A tyrosine sits on a strand of the target, beside a helix lined with small polar side chains, a lysine and a leucine. Together, strand and helix form the site that a 66-residue helical minibinder is modelled against. The target is a CMP/dCMP-type deaminase domain-containing protein from Caudoviricetes sp., and the sequence used may be just one domain of it.

Target sequence: MNIDTTIVKNLKTLALSGGHPKVWVASALVHRNKIISYGTNQMKTHPYQHRYSKNDQCVYWHAETLAIYNADKKLNFDKFKKSVLYVVRVKYNGAGKNKFVSGLAKPCDGCMRCIKKYEIKSVIYTLDFEENVDENFGVMIL

Starting binder: NRLEKILRRLKSLPSPPARAIYLILKRNLAEGRSEEEALETLIILYRQFKGKRKVIEKVVEKVISQ

A model of the two together, with the target as the first chain:
């Protein structure tokens, strides 16, 4: 699996630009090595997100579902089977040199239902930052 | 050139989305992405934010229309 670190860096920048004060997640759907769409978590609700969350408590847009929603406007369903979903989380790590770092971005159960419905080929996600450890990523092959 | 004009306009805007797009484009170019790839990224971001960011829309539409 070849991970495009430029996409990861773009997503970190986007995650911090979303309107949420504490939760910073961004996602991109990639098909044939081209970015099709981006998504960020939002402080607003949408029926599309509610469909996959299966309760009224977690209906705010997640980055993954928004990225898939936006990509669905551009790709027919069969092309999702050859697509890769990137998910990036940023978290505050305190004052100092490494103020904002990667957080665990493994999709939640609701987002996984959406990902599986579209038969997305794989998911690449950030892991929690560790001091003196080179950045690595989680990979799901589906 | 047109991409330099877009970067200057984005840098001058006070909005967080414009600042994020500016940083993304500048980084991608500095890392060796072509101007074509940078414009593709800009177009994707613009289309996803255009209804919420009229100032960005005006800047991008000038470049797209040439």
């Amino acid at each position: 699996m070849n991970i495009d670190t430029t996409i990861v860096k773009n997503l970190k920048t986007l995650a911090l630009s979303g309107g949420h004060p504490k939760v910073w997640v961004a996602s991109a759907l990639v098909h044939r090595n081209k970015i099709i769409s981006y998504g960020t978590n939002q402080m607003k609700t949408h029926p599309y997100q509610h469909r996959y969350s299966k309760n009224d408590q977690c209906v705010y847009w997640h980055a993954e579902t928004l990225a898939i929603y936006n990509a669905d406007k551009k790709l027919n369903f069969d092309k999702f089977k050859k697509s890769v979903l990137y998910v990036v989380r940023v978290k505050y790590n305190g004052a100092g040199k490494n103020k904002f770092v990667s957080g665990l971005a493994k999709p939640c159960d609701g987002c996984m239902r959406c990902i599986k419905k579209y038969e997305i080929k794989s998911v690449i996600y950030t892991l929690d930052f560790e001091e003196n450890v080179d950045e690595n990523f989680g990979v799901m092959i589906l | 050139n047109r991409l330099e004009k877009i970067l200057r306009r984005l840098k001058s805007l006070p909005s967080p989305p414009a600042r994020a797009i500016y940083l993304i484009l500048k980084r991608n170019l500095a890392e060796g992405r072509s101007e074509e790839e940078a414009l593709e990224t800009l177009i994707i971001l613009y289309r996803q934010f255009k209804g919420k960011r009229k100032v960005i829309e005006k800047v991008v539409e000038k470049v797209i229309s040439q």

All structures and binding effects here are computed estimates, and only experiments could confirm them. The tyrosine is target Y38, and the helix presents T6, K9, N10, T13, L14 and S17. Every edit is to the binder, and each mutant is compared with the parent, meaning the best design up to that point.

Mutant 1 is I24M, in the binder's second helix, where the isoleucine rests against target N10 and T13. The edit is predicted to strengthen binding. Methionine keeps those contacts and also reaches target L14 and Y38, probably because its longer, unbranched side chain can stretch to the hydrophobic surface where helix meets strand. Nearby, binder R27 gains contacts with target T6 and N10, while binder E31 loses its hydrogen bond to T6 and its salt bridge with K9. This mutant becomes the parent.

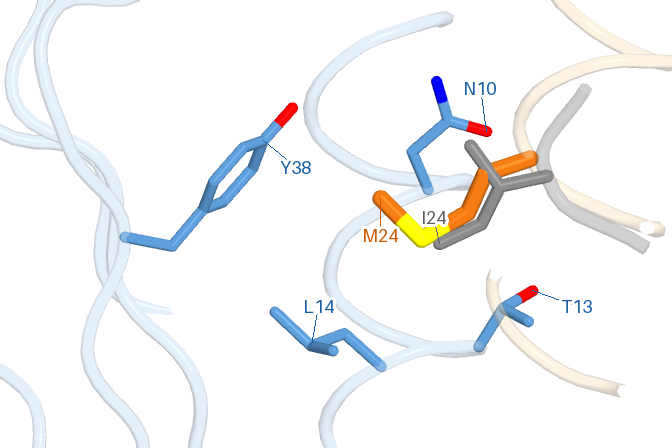
I24M, with the old side chain in gray, the new one in orange and target N10, T13, L14 and Y38 in blue. The close-ups each come from a single predicted structure, whose polar contacts are dashed; the discussion ignores those that don't recur across predictions.

Mutant 2 combines A20T and M24I, both in the second helix. The alanine lies against target T13, and the methionine spans N10, T13, L14 and Y38. Computed binding goes down. T20 touches target L14 and S17, but I24 no longer reaches L14 or Y38, and binder L23 loses its contact with T13. Undoing the first edit plausibly accounts for some of the loss, although the threonine's share cannot be separated out.

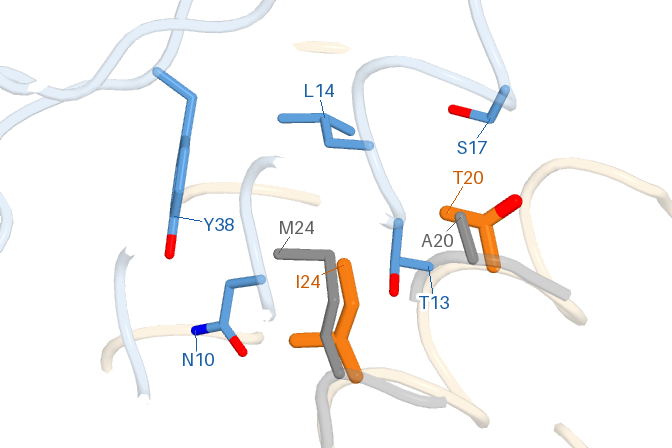
M24I and A20T, shown with target N10, T13, L14, S17 and Y38.

Mutant 3 is R27L, further along the same helix. The arginine lies across target T6 and K9 and hydrogen bonds to N10, T13 and the backbone of K9. The swap is predicted to be harmful. Leucine still touches K9 and N10 but can form no side-chain hydrogen bonds, and the recovery of binder E31's polar contacts does not make up the difference. This stretch of the target seems to suit a long side chain with several hydrogen bond donors.

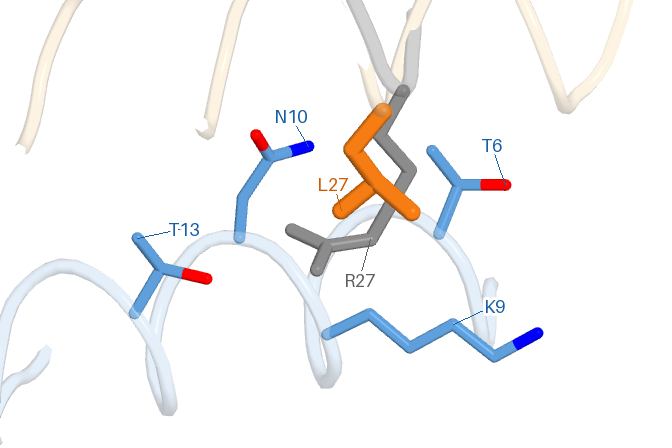
R27L beside target T6, K9, N10 and T13.

Mutant 4 pairs R33L with K52Y. R33, in a loop, forms a salt bridge with target D4 and touches T6, while K52, in the fourth helix, has no steady partner in the parent. Together the edits are predicted to boost binding. L33 makes no lasting contact, but Y52 sets its ring against target L14 and hydrogen bonds to S17. Binder I44 and F49 gain contacts with target S37 and Y38, respectively, while binder M24 and L45 lose L14 and T41 loses Y38. Tyrosine suits a spot where a leucine sits near a serine, which makes it the likelier contributor, but this mutant cannot assign the credit. Both edits are carried forward.

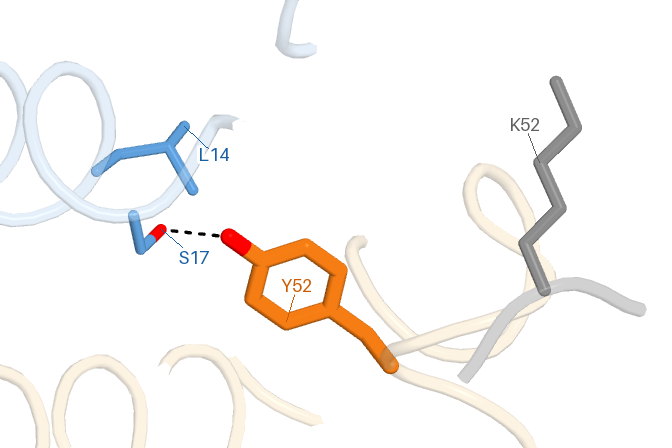
K52Y with target L14 and S17, the old binder laid onto the new pose.

Mutant 5 is M24I with N28T, a helical turn apart. In this parent the methionine contacts target N10 and T13, and the asparagine hydrogen bonds to N10. The pair is predicted to weaken binding greatly. I24 still meets N10 and T13, but T28 only grazes T6 and N10, and binder I44 comes away from target I35 and S37. Two side chains that branch close to the backbone may fit poorly together here, loosening the hold on the strand, though neither edit can be blamed alone.

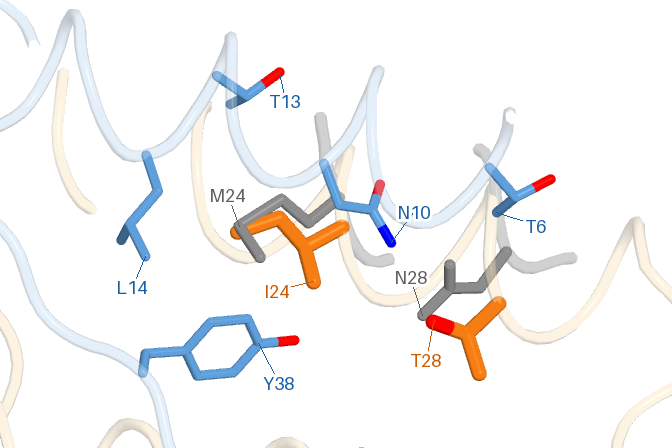
M24I and N28T among target T6, N10, T13, L14 and Y38.

Mutant 6 makes P16Y and R27N in the second helix. The proline touches target S17, and the arginine lies on K9 and hydrogen bonds to N10 and T13. These edits are predicted to diminish binding. Y16 hardly meets S17, so its large ring adds little. N27 hydrogen bonds to K9 and N10 but falls short of T13. As with leucine, lost reach at position 27 is a plausible cause, though removing the proline may matter too.

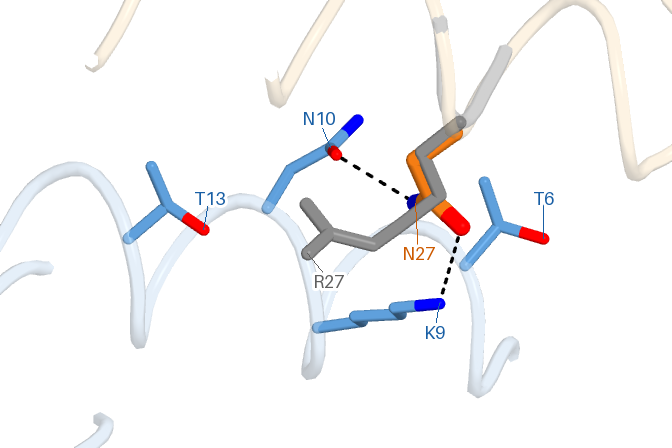
R27N with target T6, K9, N10 and T13.

Mutant 7 is Q48N, in the third helix. The glutamine nestles against target S37, Y38 and N70 and hydrogen bonds to the backbone of Y38. Computed binding goes down sharply. The mutant cannot be placed on the target with confidence, so it has no reliable contacts to describe. Asparagine offers the same amide on a side chain one carbon shorter, which suggests that the distance to the strand's backbone matters. Backbone atoms have little freedom to move toward a partner that falls short.

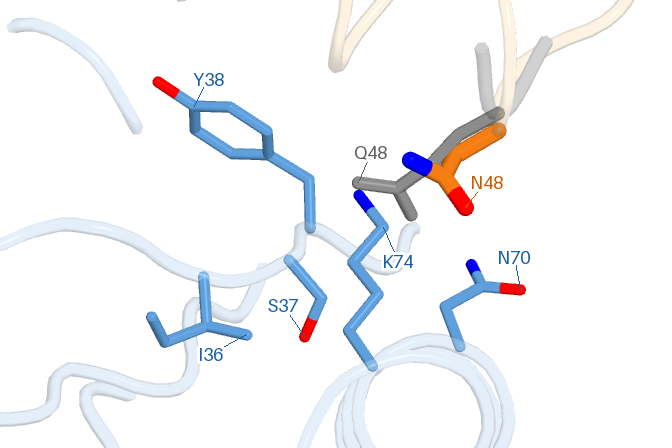
Q48N near target I36, S37, Y38, N70 and K74.

Mutant 8 is Y52Q, replacing the ring that covers target L14 and hydrogen bonds to S17. It is predicted to be very harmful, and the modelled binder finds no dependable position. Glutamine could in principle bond to a serine, but it has no broad, flat face to lay on a leucine. The parent therefore appears to rely on the tyrosine's packing or exact reach, beyond simply having a polar group here.

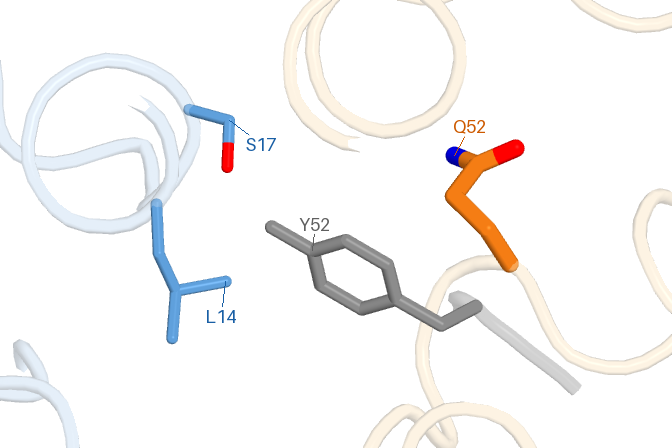
Y52Q laid onto the parent's pose, with target L14 and S17.

Mutant 9, F49N, changes the loop residue just after Q48, whose ring leans on target Y38. The edit is predicted to weaken binding severely, leaving the arrangement of the complex uncertain. A small polar amide is a poor substitute for one aromatic ring against another. The phenylalanine may also help shape the loop that sits between Q48 and Y52.

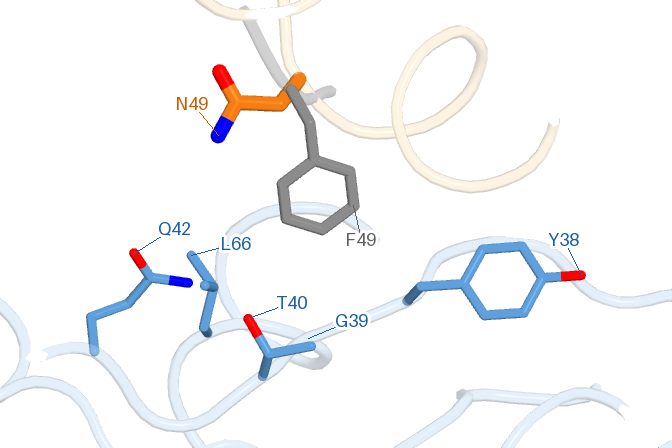
F49N with target Y38, G39, T40, Q42 and L66.

Mutant 10 is Q48Y with F49Y. The glutamine contacts target S37, Y38 and N70 and bonds to the Y38 backbone, and the phenylalanine rests on Y38. Computed binding goes down steeply, and no trustworthy pose emerges. Position 48 loses its amide and gains a bulky ring, which could be enough to explain the result. Whether position 49 tolerates an added hydroxyl remains open.

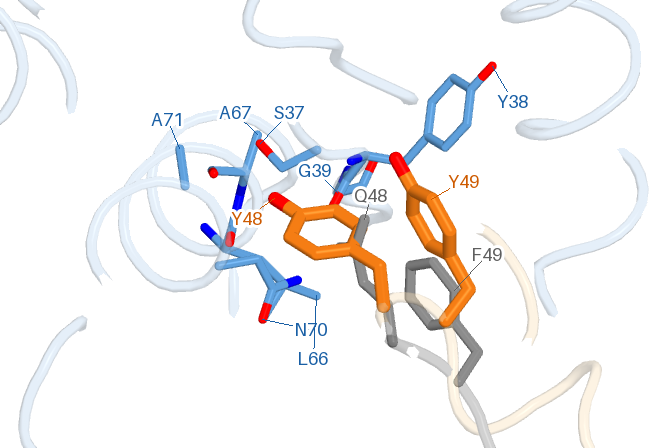
Q48Y and F49Y laid onto the parent's pose, near target S37, Y38, L66 and N70.

Mutant 11 is L33K, at the loop position where leucine has no steady contact with the target. This edit is predicted to be helpful. The lysine has no steady contact in this model either, so the contacts do not explain the gain. A charged side chain may simply suit an exposed loop better, and it restores a positive charge where arginine once paired with target D4. K33 joins the parent.

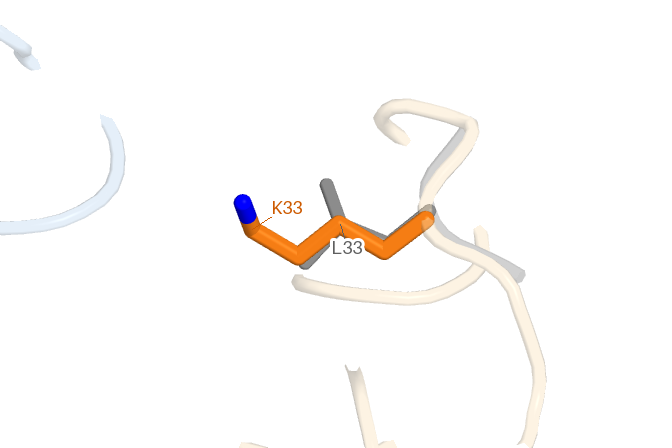
L33K, with no target residue close enough to be drawn.

Mutant 12 combines Q48N and Y52M. The glutamine holds the backbone of target Y38 and touches S37 and N70, while the tyrosine engages L14 and S17. The combination is predicted to diminish binding drastically, and the model gives no convincing placement. Q48N had a similarly large effect by itself, so little can be learned here about methionine at position 52.

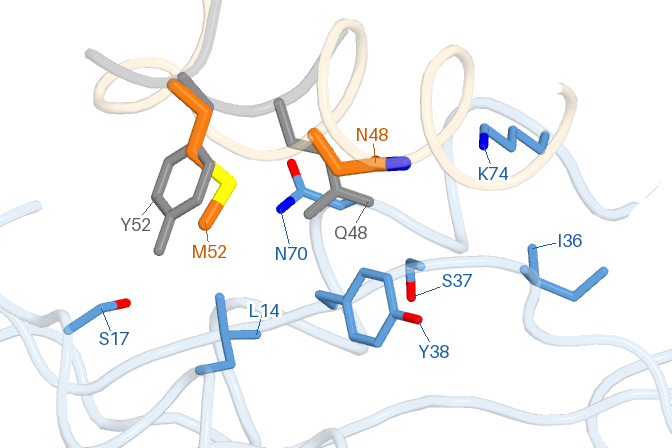
Q48N and Y52M laid onto the parent's pose, with target L14, S17, S37, Y38 and N70.

Mutant 13 is Q48F, a single edit to the glutamine that meets target S37, Y38 and N70. The change is predicted to be strongly harmful, and the docked position is again unreliable. Phenylalanine has ample size, but its side chain cannot hydrogen bond to the Y38 backbone and may crowd the space. Taken with Q48N, this suggests that the position needs both an amide and the length to deliver it.

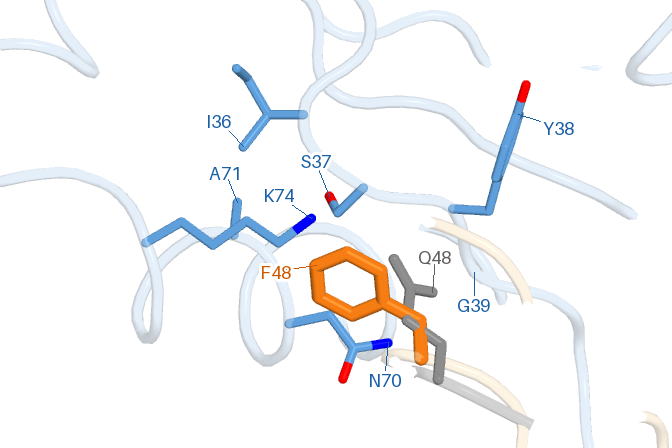
Q48F laid onto the parent's pose, near target S37, Y38, N70 and K74.

Mutant 14 is A20S, in the second helix, where the alanine only brushes target T13 and S17. The edit is predicted to weaken binding. Serine does form a hydrogen bond to S17, but binder M24 loses its contact with Y38. The new bond may not repay that loss, or the cost of taking a hydroxyl out of water, and serine is also less favorable in a helix than alanine. An extra hydrogen bond is no guarantee of a better design.

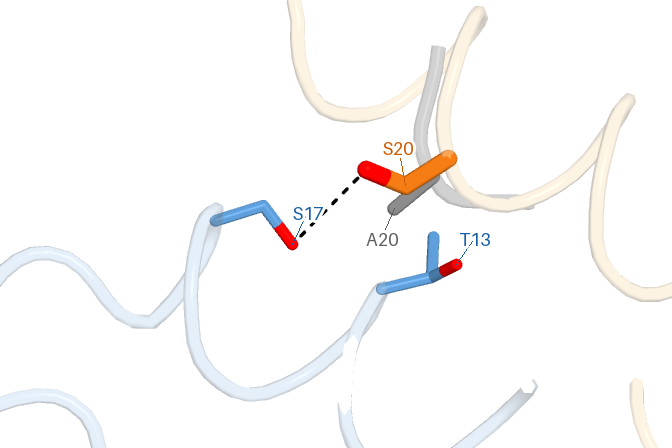
A20S beside target T13 and S17.

Mutant 15 joins R27E and Q48P. The arginine touches target T6 and K9 and bonds to N10 and T13, and the glutamine lies against S37, Y38 and N70 with its bond to the strand's backbone. Computed binding goes down by a wide margin, with no reliable model of the complex. Glutamate cannot donate the arginine's hydrogen bonds, while proline removes the amide and may distort the third helix. Either edit could be responsible.

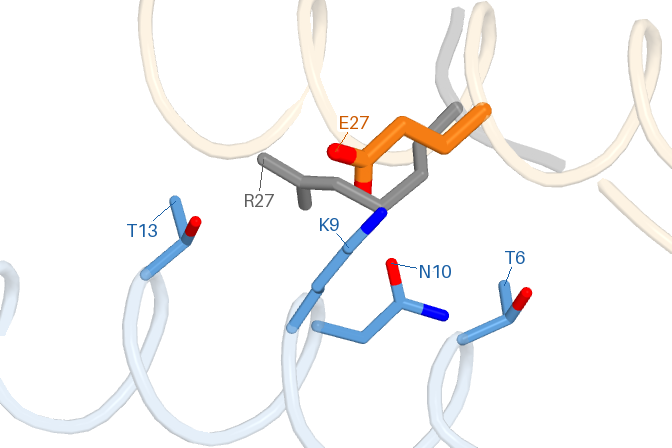
R27E with target T6, K9, N10 and T13.

Mutant 16 is N28T with V55E. The asparagine hydrogen bonds to target N10, and the valine, in the fourth helix, has no steady target contact. The pair is predicted to boost binding. T28 keeps the bond to N10, and E55 stays clear of the target. Binder M24 regains target L14, and binder E31 recovers its hydrogen bond to T6 and salt bridge with K9, although R27 lets go of T6. Threonine is thus acceptable at 28 in this setting, unlike in mutant 5, where it accompanied I24. The gain may come from better seating of the second helix or from the new charge at 55, and both edits pass into the parent.

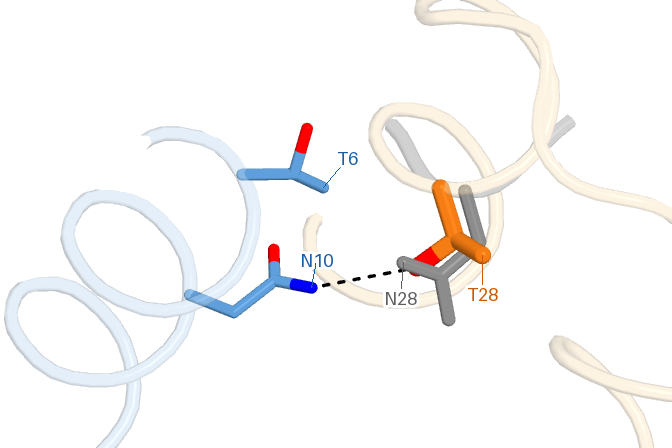
N28T next to target T6 and N10.

Mutant 17 is I43S, at a position in the third helix that makes no steady contact with the target. It is predicted to be harmless, with binding about the same. The serine makes no steady contact either, which fits a position outside the interface. With nothing gained, the parent keeps its isoleucine.

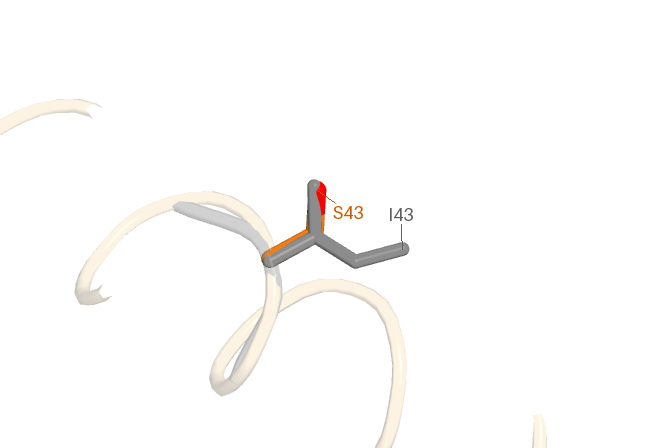
I43S, with no target residue near enough to appear.

The best design overall is mutant 16, which differs from the start by I24M, N28T, R33K, K52Y and V55E. It is predicted to bind far better than the starting binder, and its interface is modelled with confidence. In this final model K33 does form a salt bridge with target D4 and touches T6.

Final binder: NRLEKILRRLKSLPSPPARAIYLMLKRTLAEGKSEEEALETLIILYRQFKGYRKEIEKVVEKVISQ

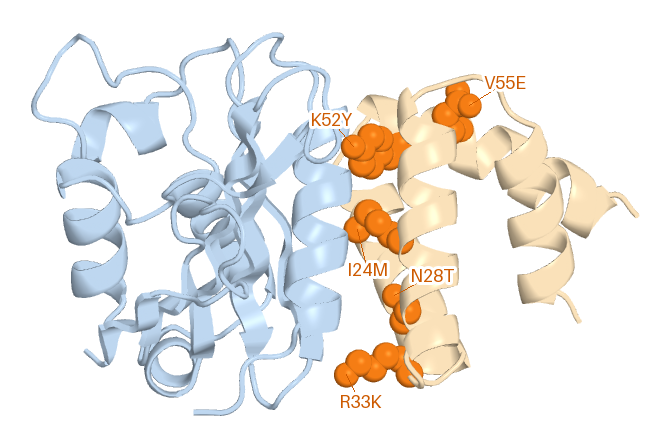
The whole final complex, with the target in pale blue, the binder in pale orange and the side chains that differ from the start as orange spheres.

The predictions favor a binder that grips the target's Y38 strand and the neighboring helix together. On the strand, they call for glutamine at binder position 48 to reach the Y38 backbone and an aromatic ring at 49 to lie against its side chain, supported by T41, I44 and L45. Tyrosine at 52 covers target L14 while bonding to S17, and a flexible methionine at 24 bridges the helix and Y38. Along the polar face of the helix, the models favor arginine at 27 for target K9, N10 and T13, a small hydrogen bonding residue at 28 for N10, glutamate at 31 for T6 and K9, and lysine over leucine at 33, near D4. They argue against shortening or enlarging the side chain at 48, trading the rings at 49 or 52 for polar amides, placing a shorter side chain at 24 or 27, and adding a hydroxyl at 20.